Fitting an antibody to a surface of mixed polarity

How can a binder cover greasy side chains without stranding the charged groups beside them? This site on the 3-keto-disaccharide hydrolase domain-containing protein of Phragmitibacter flavus mixes valines and aromatic rings with acidic and basic residues, which need partners or access to water. Every structure and binding effect here is a computed estimate that awaits experimental testing.

Target sequence: MIKFAAFLLLFGIASVQAESKSFEFNFDDWPEGQPKEEAFVVDGKFSITAKDGNKALVAEVGELVEACVLLGDSARGSASIQAKVFSSRKGRSLPRYSIGVHGQSGYRLVVAPAQKQLQLTKSDEVVKSVPLEWPNEAWFHVKLEVKQLGEKQWTITAKAWADGVEEPTEGQMVHEDATLRGQGKCSLWATPYSGTPIYFDDVKIAISLE

Starting antibody Fv: VH: DVQLQESGPSLVKPSQTLSLTCSVTGDSVGTNYYSWIRKFPGNRLEYMGYVFYDGKAFYNPSLKSRISITRDTSKNQYYLDLNSVTTEDTATYYCANGTLAYWGQGTLVTVSA VL: DIVLTQSPATLSVTPGNSVSLSCRASQSIGSTLHWYQQKSHESPRLLIKAAKLLESGIPSRFSGSGSGTDFTLSINSVETEDFGMYFCQQSYTGLRTFGGGTKLEIK

This is the structural model for those sequences.
Amino acid sequence: MIKFAAFLLLFGIASVQAESKSFEFNFDDWPEGQPKEEAFVVDGKFSITAKDGNKALVAEVGELVEACVLLGDSARGSASIQAKVFSSRKGRSLPRYSIGVHGQSGYRLVVAPAQKQLQLTKSDEVVKSVPLEWPNEAWFHVKLEVKQLGEKQWTITAKAWADGVEEPTEGQMVHEDATLRGQGKCSLWATPYSGTPIYFDDVKIAISLE
Amino acid sequence: DVQLQESGPSLVKPSQTLSLTCSVTGDSVGTNYYSWIRKFPGNRLEYMGYVFYDGKAFYNPSLKSRISITRDTSKNQYYLDLNSVTTEDTATYYCANGTLAYWGQGTLVTVSA
Amino acid sequence: DIVLTQSPATLSVTPGNSVSLSCRASQSIGSTLHWYQQKSHESPRLLIKAAKLLESGIPSRFSGSGSGTDFTLSINSVETEDFGMYFCQQSYTGLRTFGGGTKLEIK
């Protein structure tokens, strides 16, 4: 950082940014079968399998209500996770899945087709929801960002959009939080009980190192 | 945050139905899933099953012919019914959330003539 | 069914000493193994999630290790409040199962 840089040079060269680290998981170099240890499975059974010519992380069908896997490194500050998710109904049984930040008790963005809602949860409590149009038998994009703007100033932004559509510039849910103290890895969640496999691919994670 | 409390009879006669209620606060039985577990004399724990937020249930196969787990979202409660009990069903019964992170205090149910 | 075998059944220890408790699964379950403590007249308390993730509020003298079929709970410098029952539990399948327990008692 150059302390003496002119105002224009500071914005162009020496702008102060929190250090960040990013992770990308497309699973293409992962063997089929049991996922690598980078996918830290907390509950249930996940596998790597081919889907539409690419490898994906799959929450396998089973009797377990909810499976969970942790990805990336633990973070206390700003964190974001984005993924594309393929899911299908089985008759009247609808899938449910989510992405999360700051461990298992942090914020989650929940795709809940049975409730026709996209939900934002904090410690498993719904804090905001909006109507959802969930695409059966199609990829669907989800993004959750928790951004620390100050010591007690946090903005949570959630987006969901159809495959083949550009990422929205604005969040479908924006939530302010003054008391966030969460810490942990980002997460993927799925409901094996719903009767169809749920595929995750193109997972992108960014975390603040401070 | 999430609190669970079991209620129901402490004594049940053989061949009758054991019925218990779990009252949940700080979370919704309509948006999450909830479990029943029992602990036998001698400290053996047995997972009995769960009810899912849509009302579907999973049951331990060893109990499948006798067990029913249901819920009432308007009261934020869920229930255990165990039919045709014997003295071998004497145990402390716990309700718990789906991840088994939050447990009720437990209620001892004795099956005796 | 996935059977979890805990050993030893009883472990006598002088406070201040360290102990290790074993849980062995009848098949590979990856890291989907959790540890609970239950003291007399209390409900089970989650200590460790997913083999090695320490729950919030649990003292750092507790730690977990292992994957696949062999898992260990370690207590470094046992304190008097640590005496009681310890159970392992798996969430690999919908039918959760528990180990038979290890009783930790004062020597």

Binder residues are labelled heavy or light and numbered sequentially along each chain, not by an antibody scheme. Each candidate is built on and compared with the template, the best design so far.

1. Should we expect phenylalanine in place of light Leu53 to boost binding? Result: No, expect a decline. The leucine, in CDR-L2, rests against target Phe40. A rigid ring may fit there less well, but the candidate cannot be placed reliably, so its contacts are unknown. The template stays.

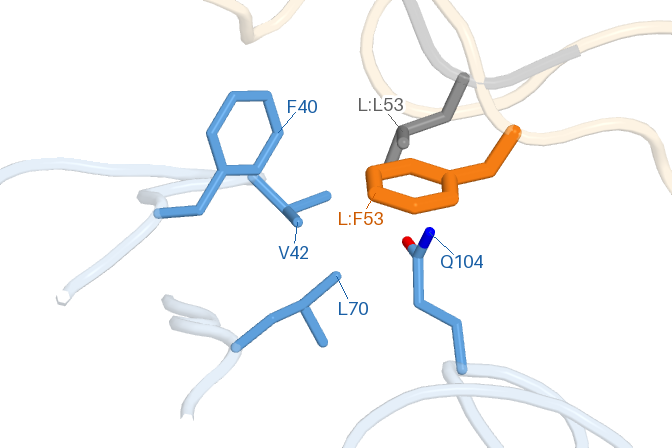
Phenylalanine in place of light Leu53, with the old side chain gray, the new one orange, and target Phe40, Val42, Leu70 and Gln104 blue. These views use one predicted model apiece and draw its polar contacts as dashes; the discussion ignores those that don't recur across predictions.

2. Should we worry about tryptophan in place of both heavy Tyr33 and light Ser91? Result: Yes, binding is predicted to worsen greatly. In the template, heavy Tyr33 covers target Val65, while light Ser91 in CDR-L3 hydrogen-bonds to target Asp43 and, backbone to backbone, to target Gly44. No dependable pose emerges. Crowding is plausible, though neither swap can be blamed alone, and both are dropped.

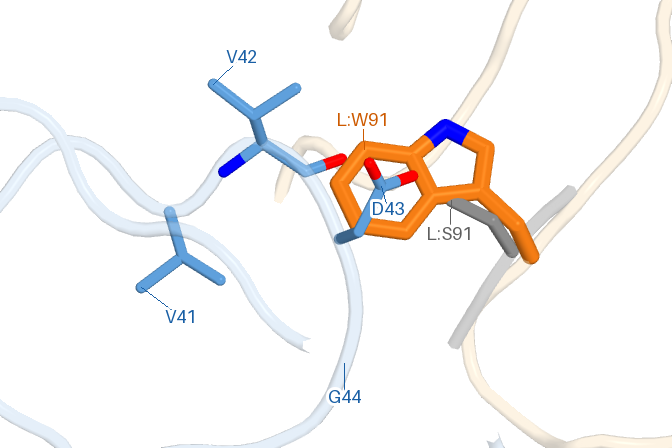
Tryptophan in place of light Ser91, laid onto the template's pose near target Val42, Asp43 and Gly44.

3. What would aspartate in place of light Tyr92 do to complex formation? Result: It is predicted to be strongly disfavoured. The tyrosine lies against target Lys45. Aspartate might seem a natural partner for lysine, but the ring's broad surface may matter more than charge. The candidate's pose is too uncertain to check this, and the tyrosine stays.

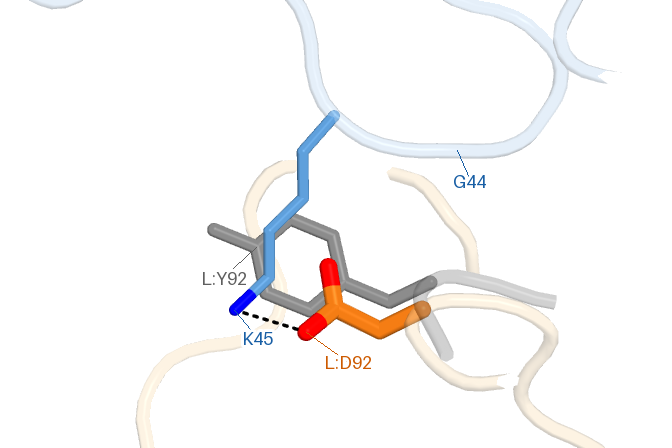
Aspartate in place of light Tyr92, with target Gly44 and Lys45.

4. How is binding affected by tryptophan in place of heavy Tyr33 and leucine in place of light Ser31? Result: Very negatively, by prediction. Light Ser31, in CDR-L1, touches target Phe40 and hydrogen-bonds to the backbone of target Val41. Leucine lacks a hydroxyl, and tryptophan may crowd target Val65. Without a trustworthy pose the cause remains open, and neither is kept.

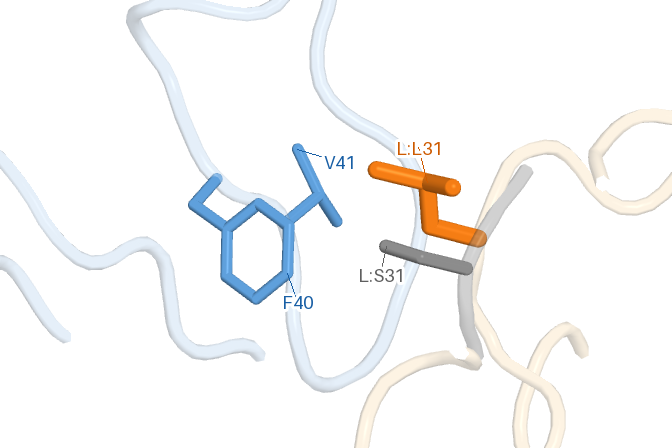
Leucine in place of light Ser31, with target Phe40 and Val41.

5. Do isoleucine in place of heavy Thr31 and tyrosine in place of light Ser91 reduce binding? Result: Yes, predicted binding falls sharply. Heavy Thr31 only grazes target Arg96, whereas light Ser91 sits closely against target Asp43. A ring in that small space is the likelier problem, although no reliable structure confirms it. The template stands.

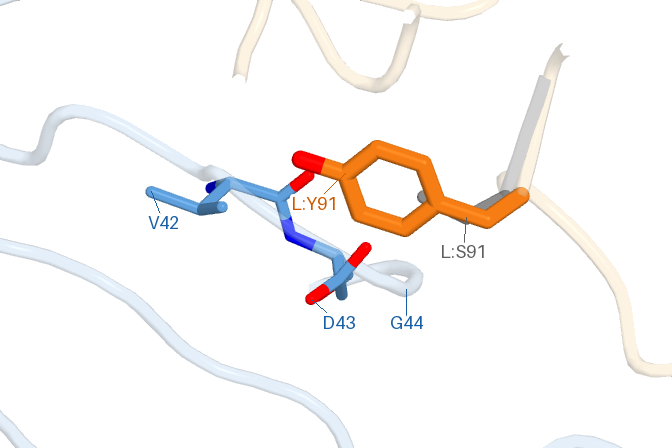
Tyrosine in place of light Ser91, laid onto the template's pose near target Val42, Asp43 and Gly44.

6. What is expected of lysine in place of light Gly30 and aspartate in place of light Gly94? Result: Much diminished binding is expected. Light Gly30 skims target Gln34, and light Gly94 skims target Glu63 and Leu64. The new pose is unresolved, but the aspartate could repel the glutamate, and either loop may need glycine's flexibility. Both glycines remain.

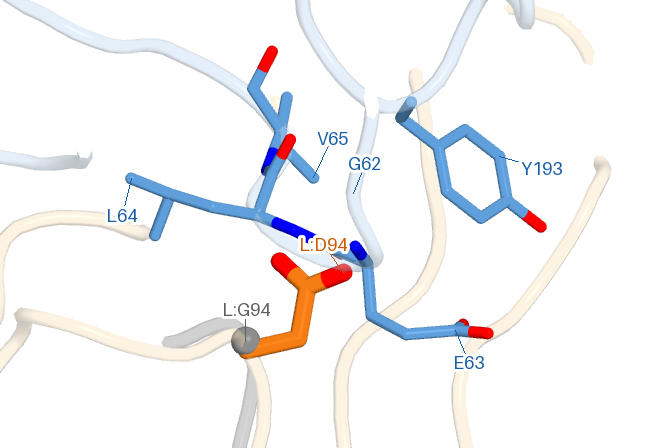
Aspartate in place of light Gly94, laid onto the template's pose near target Glu63, Leu64 and Val65.

7. Should we expect a boost from isoleucine in place of light Leu53 and valine in place of light Ser91? Result: No, expect a steep decline. Valine has no hydroxyl to offer target Asp43, and isoleucine changes the shape presented to target Phe40. Either could contribute, as the candidate finds no convincing placement. It is discarded.

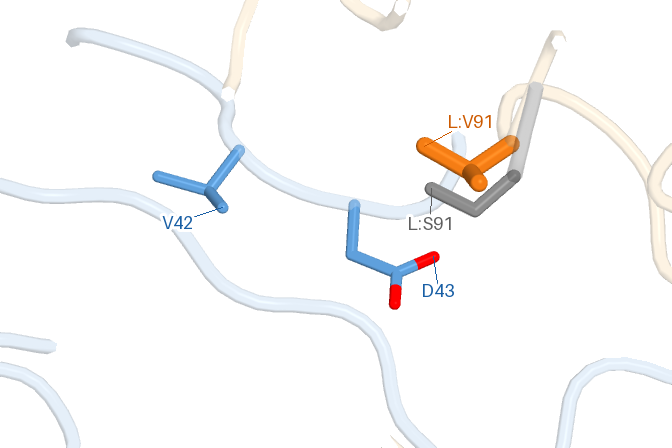
Valine in place of light Ser91, with target Val42 and Asp43.

8. Is there reason to worry about tyrosine in place of heavy Phe52 and glutamate in place of light Gly94? Result: Yes, binding is predicted to be far worse. Heavy Phe52, in CDR-H2, nestles among target Val65, Thr191 and Tyr193, where a hydroxyl may be awkward to bury. The glutamate would again put an acid near target Glu63. With the pose uncertain, both are inferences. The template stays.

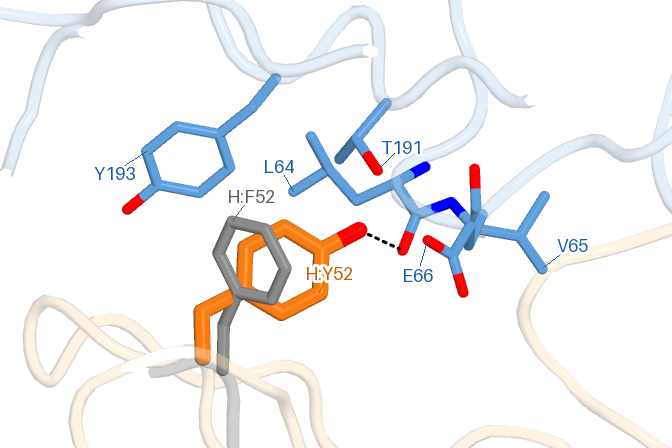
Tyrosine in place of heavy Phe52, with target Val65, Thr191 and Tyr193.

9. What happens to complex formation with tryptophan in place of heavy Thr31 and isoleucine in place of light Leu53? Result: It is predicted to be disfavoured. Where threonine made little contact, the tryptophan meets target Val126 and hydrogen-bonds through its backbone to target Arg96. The isoleucine still touches target Phe40, but light Thr32 loses target Val41, suggesting a disturbed light-chain fit. Neither swap is kept.

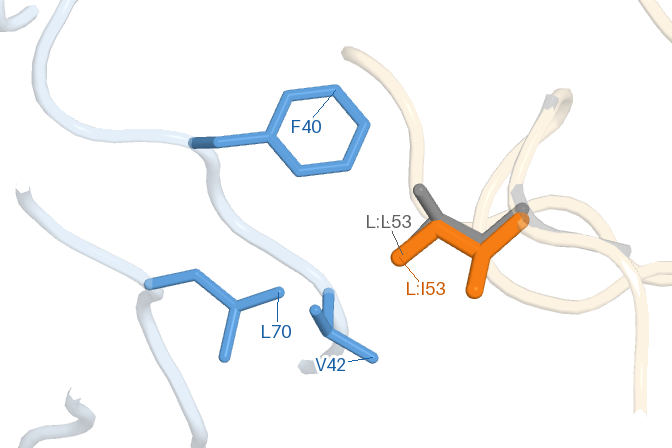
Isoleucine in place of light Leu53, with target Phe40, Val42 and Leu70.

10. How is binding affected by tryptophan in place of heavy Thr31 alone? Result: Hardly at all, as modelled. The backbone bond to target Arg96 appears again and the ring leans on target Gln115, yet these added contacts bring no clear gain. This points to light Ile53 as the liability in the previous candidate. The template is unchanged.

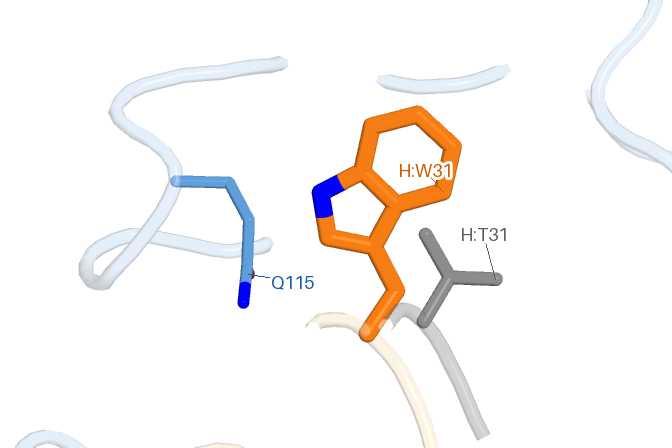
Tryptophan in place of heavy Thr31, with target Gln115.

11. Does asparagine in place of light Ser31 reduce binding? Result: No, it increases predicted binding. Asparagine keeps the contact with target Phe40 but gives up the bond to the backbone of target Val41. Packing also lapses between light Thr32 and target Val42, and between light Ser91 and target Asp43. The contacts do not explain the gain. This becomes the template.

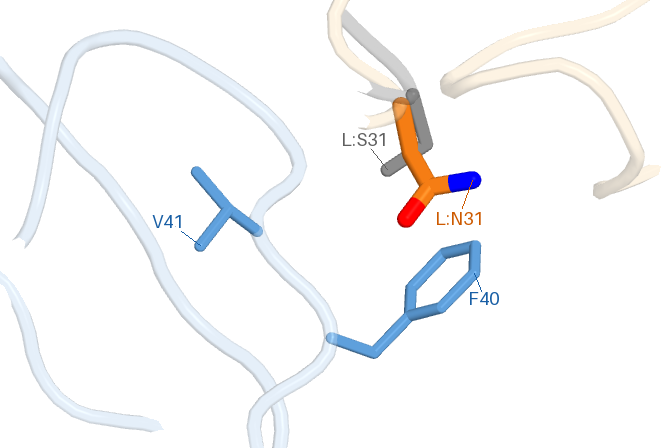
Asparagine in place of light Ser31, with target Phe40 and Val41.

12. What is expected of leucine in place of both heavy Gly30 and heavy Phe58? Result: Improved binding is expected. Heavy position 30, previously without a steady partner, gains a hydrogen bond from its backbone to target Gln115. Heavy position 58 shifts from target Glu63 to Leu64, a better match for a hydrocarbon. Heavy Tyr50 leaves target Glu63 and Val65 for that same leucine, which heavy Phe52 also reaches. This regrouping may help, and the swaps enter the template with shared credit.

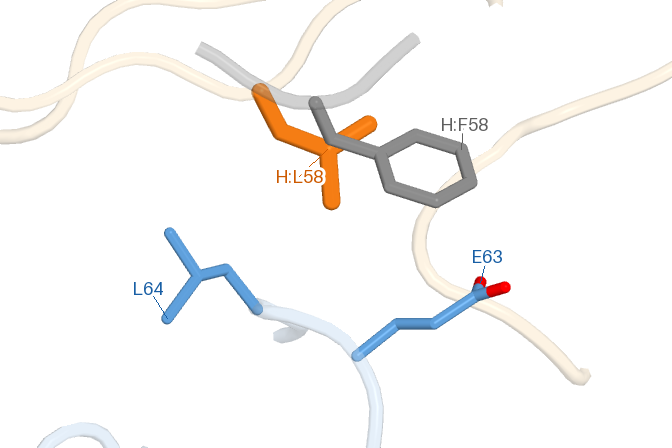
Leucine in place of heavy Phe58, with target Glu63 and Leu64.

13. Should we expect a boost from tryptophan in place of heavy Gly26 and alanine in place of light Ser91? Result: No, expect a large decline. Like the glycine, the tryptophan only brushes the surface around target Glu125. Alanine retains packing on target Asp43 and the backbone bond to target Gly44, but loses the serine's hydrogen bonds to target Asp43 and the target Val42 backbone. The hydroxyl probably matters, though heavy Leu30 also loses its bond to target Gln115. Both swaps are dropped.

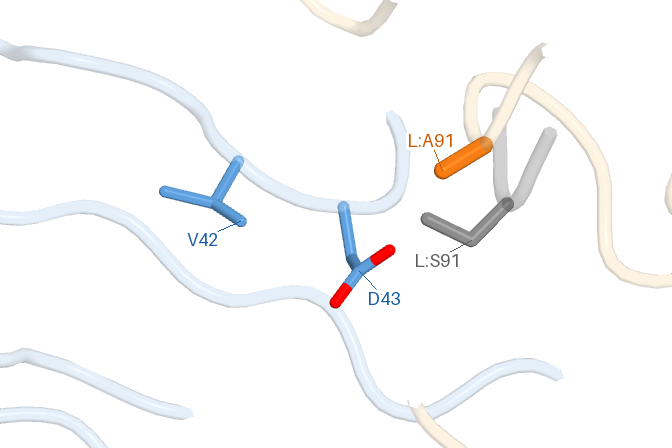
Alanine in place of light Ser91, with target Val42 and Asp43.

14. Should we worry about histidine in place of heavy Asn32 and isoleucine in place of heavy Asp54? Result: Yes, binding is predicted to worsen. Histidine makes fuller contact with target Asp124, but isoleucine forfeits the aspartate's hydrogen bond and packing with target Tyr193. Heavy Leu30 releases target Gln115, and heavy Tyr50 returns to target Glu63 and Val65. The losses seem to outweigh the gains, and the template stands.

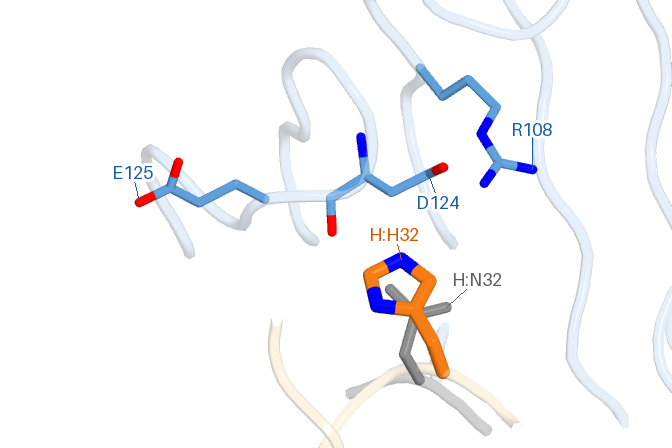
Histidine in place of heavy Asn32, with target Arg108, Asp124 and Glu125.

15. What would phenylalanine in place of heavy Tyr53 and aspartate in place of light Gly94 do to complex formation? Result: It is predicted to be strongly disfavoured. The ring keeps target Arg96 but loses target Ala114. Light Gly94 hydrogen-bonds through its backbone to target Glu63, whereas aspartate brings a like charge close to that acid. Repulsion may outweigh its new bonds to the backbone of target Leu64 and Val65. Neither swap is retained.

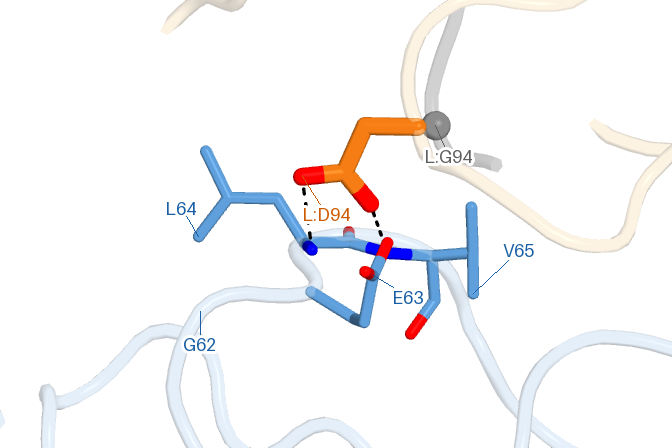
Aspartate in place of light Gly94, with target Gly62, Glu63, Leu64 and Val65.

16. How is binding affected by isoleucine in place of both heavy Thr31 and heavy Phe52? Result: Positively, by prediction. Heavy Ile31 preserves the template's contacts with target Arg96 and Val126 while offering the valine a greasier neighbour. Heavy Ile52 keeps target Tyr193 and trades target Leu64 and Thr191 for Val65, which heavy Tyr33 and Tyr50 also regain. Better coverage of that valine may offset the hydrogen bond lost between heavy Asp54 and target Tyr193. The pair joins the template.

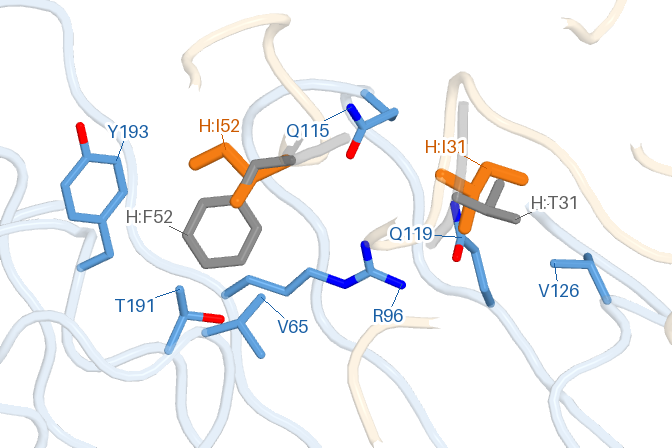
Isoleucine in place of heavy Thr31 and heavy Phe52, with target Val65, Arg96, Val126 and Tyr193.

17. Do glutamate in place of heavy Tyr50 and tyrosine in place of light Asn31 reduce binding? Result: No, computed binding increases. The glutamate still touches target Val65 but lacks the bond to the backbone of target Glu63. Light Tyr31 keeps target Phe40 and reaches target Glu37, adding packing and a hydrogen bond. Heavy Tyr53 gains target Val65 and Glu66, and heavy Ile31 gains target Glu125, while light Ser91 loses its bond to target Val42. Either the tyrosine's reach or the heavy-chain adjustment could explain the improvement. Both swaps are kept.

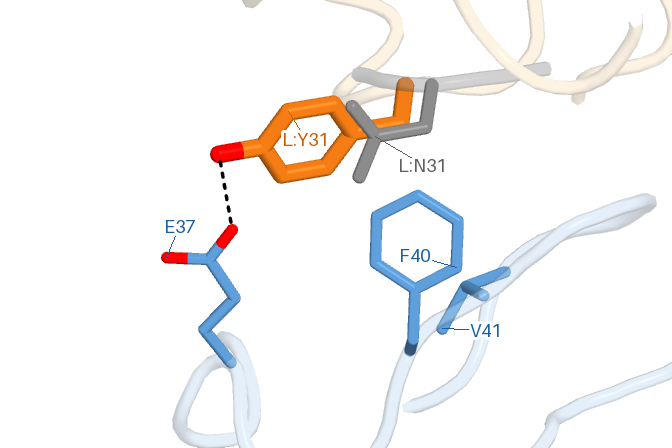
Tyrosine in place of light Asn31, with target Glu37, Phe40 and Val41.

Candidate 17 is the best overall, with a confidently modelled interface and far better predicted binding than the start. It carries heavy Leu30, Ile31, Glu50, Ile52 and Leu58, plus light Tyr31.

Final sequence: VH: DVQLQESGPSLVKPSQTLSLTCSVTGDSVLINYYSWIRKFPGNRLEYMGEVIYDGKALYNPSLKSRISITRDTSKNQYYLDLNSVTTEDTATYYCANGTLAYWGQGTLVTVSA VL: DIVLTQSPATLSVTPGNSVSLSCRASQSIGYTLHWYQQKSHESPRLLIKAAKLLESGIPSRFSGSGSGTDFTLSINSVETEDFGMYFCQQSYTGLRTFGGGTKLEIK

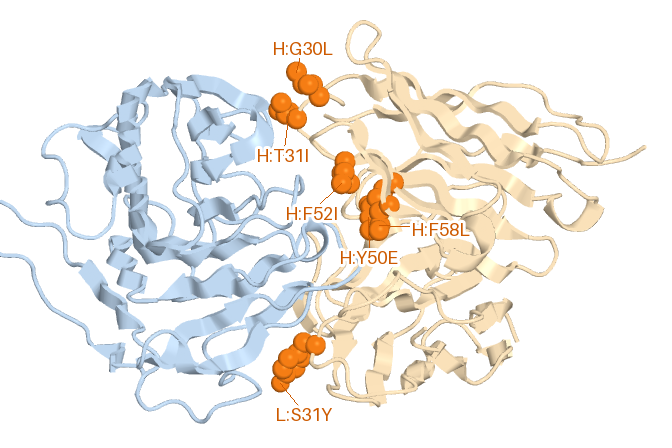
The final complex, with the target pale blue, the binder pale orange, and side chains that differ from the start as orange spheres.

On the light chain, the predictions favor a small hydroxyl-bearing residue at position 91, where serine joins light His34 in bonding to target Asp43. They favor surrounding target Phe40 with light Tyr31, Ala50, Lys52 and Leu53, with the tyrosine and lysine also satisfying target Glu37, and keeping the ring of light Tyr92 against target Lys45.

On the heavy chain, they favor aliphatic residues at positions 31 and 52, facing target Val126 and Val65 respectively. Heavy Tyr33 and Tyr53 help heavy Glu50 cover target Val65 while hydrogen-bonding to target Glu66, and polar heavy Asn32 meets target Asp124. Heavy Leu30 and Leu58 are not among the final contacts, so their role is less clear.

The predictions argue against replacing light Ser91, reshaping light Leu53, putting acids at light positions 92 or 94, and enlarging heavy Tyr33 to tryptophan, although most of these warnings rest on paired swaps. Overall they favor covering the hydrophobic patches while giving the neighbouring acids compatible partners.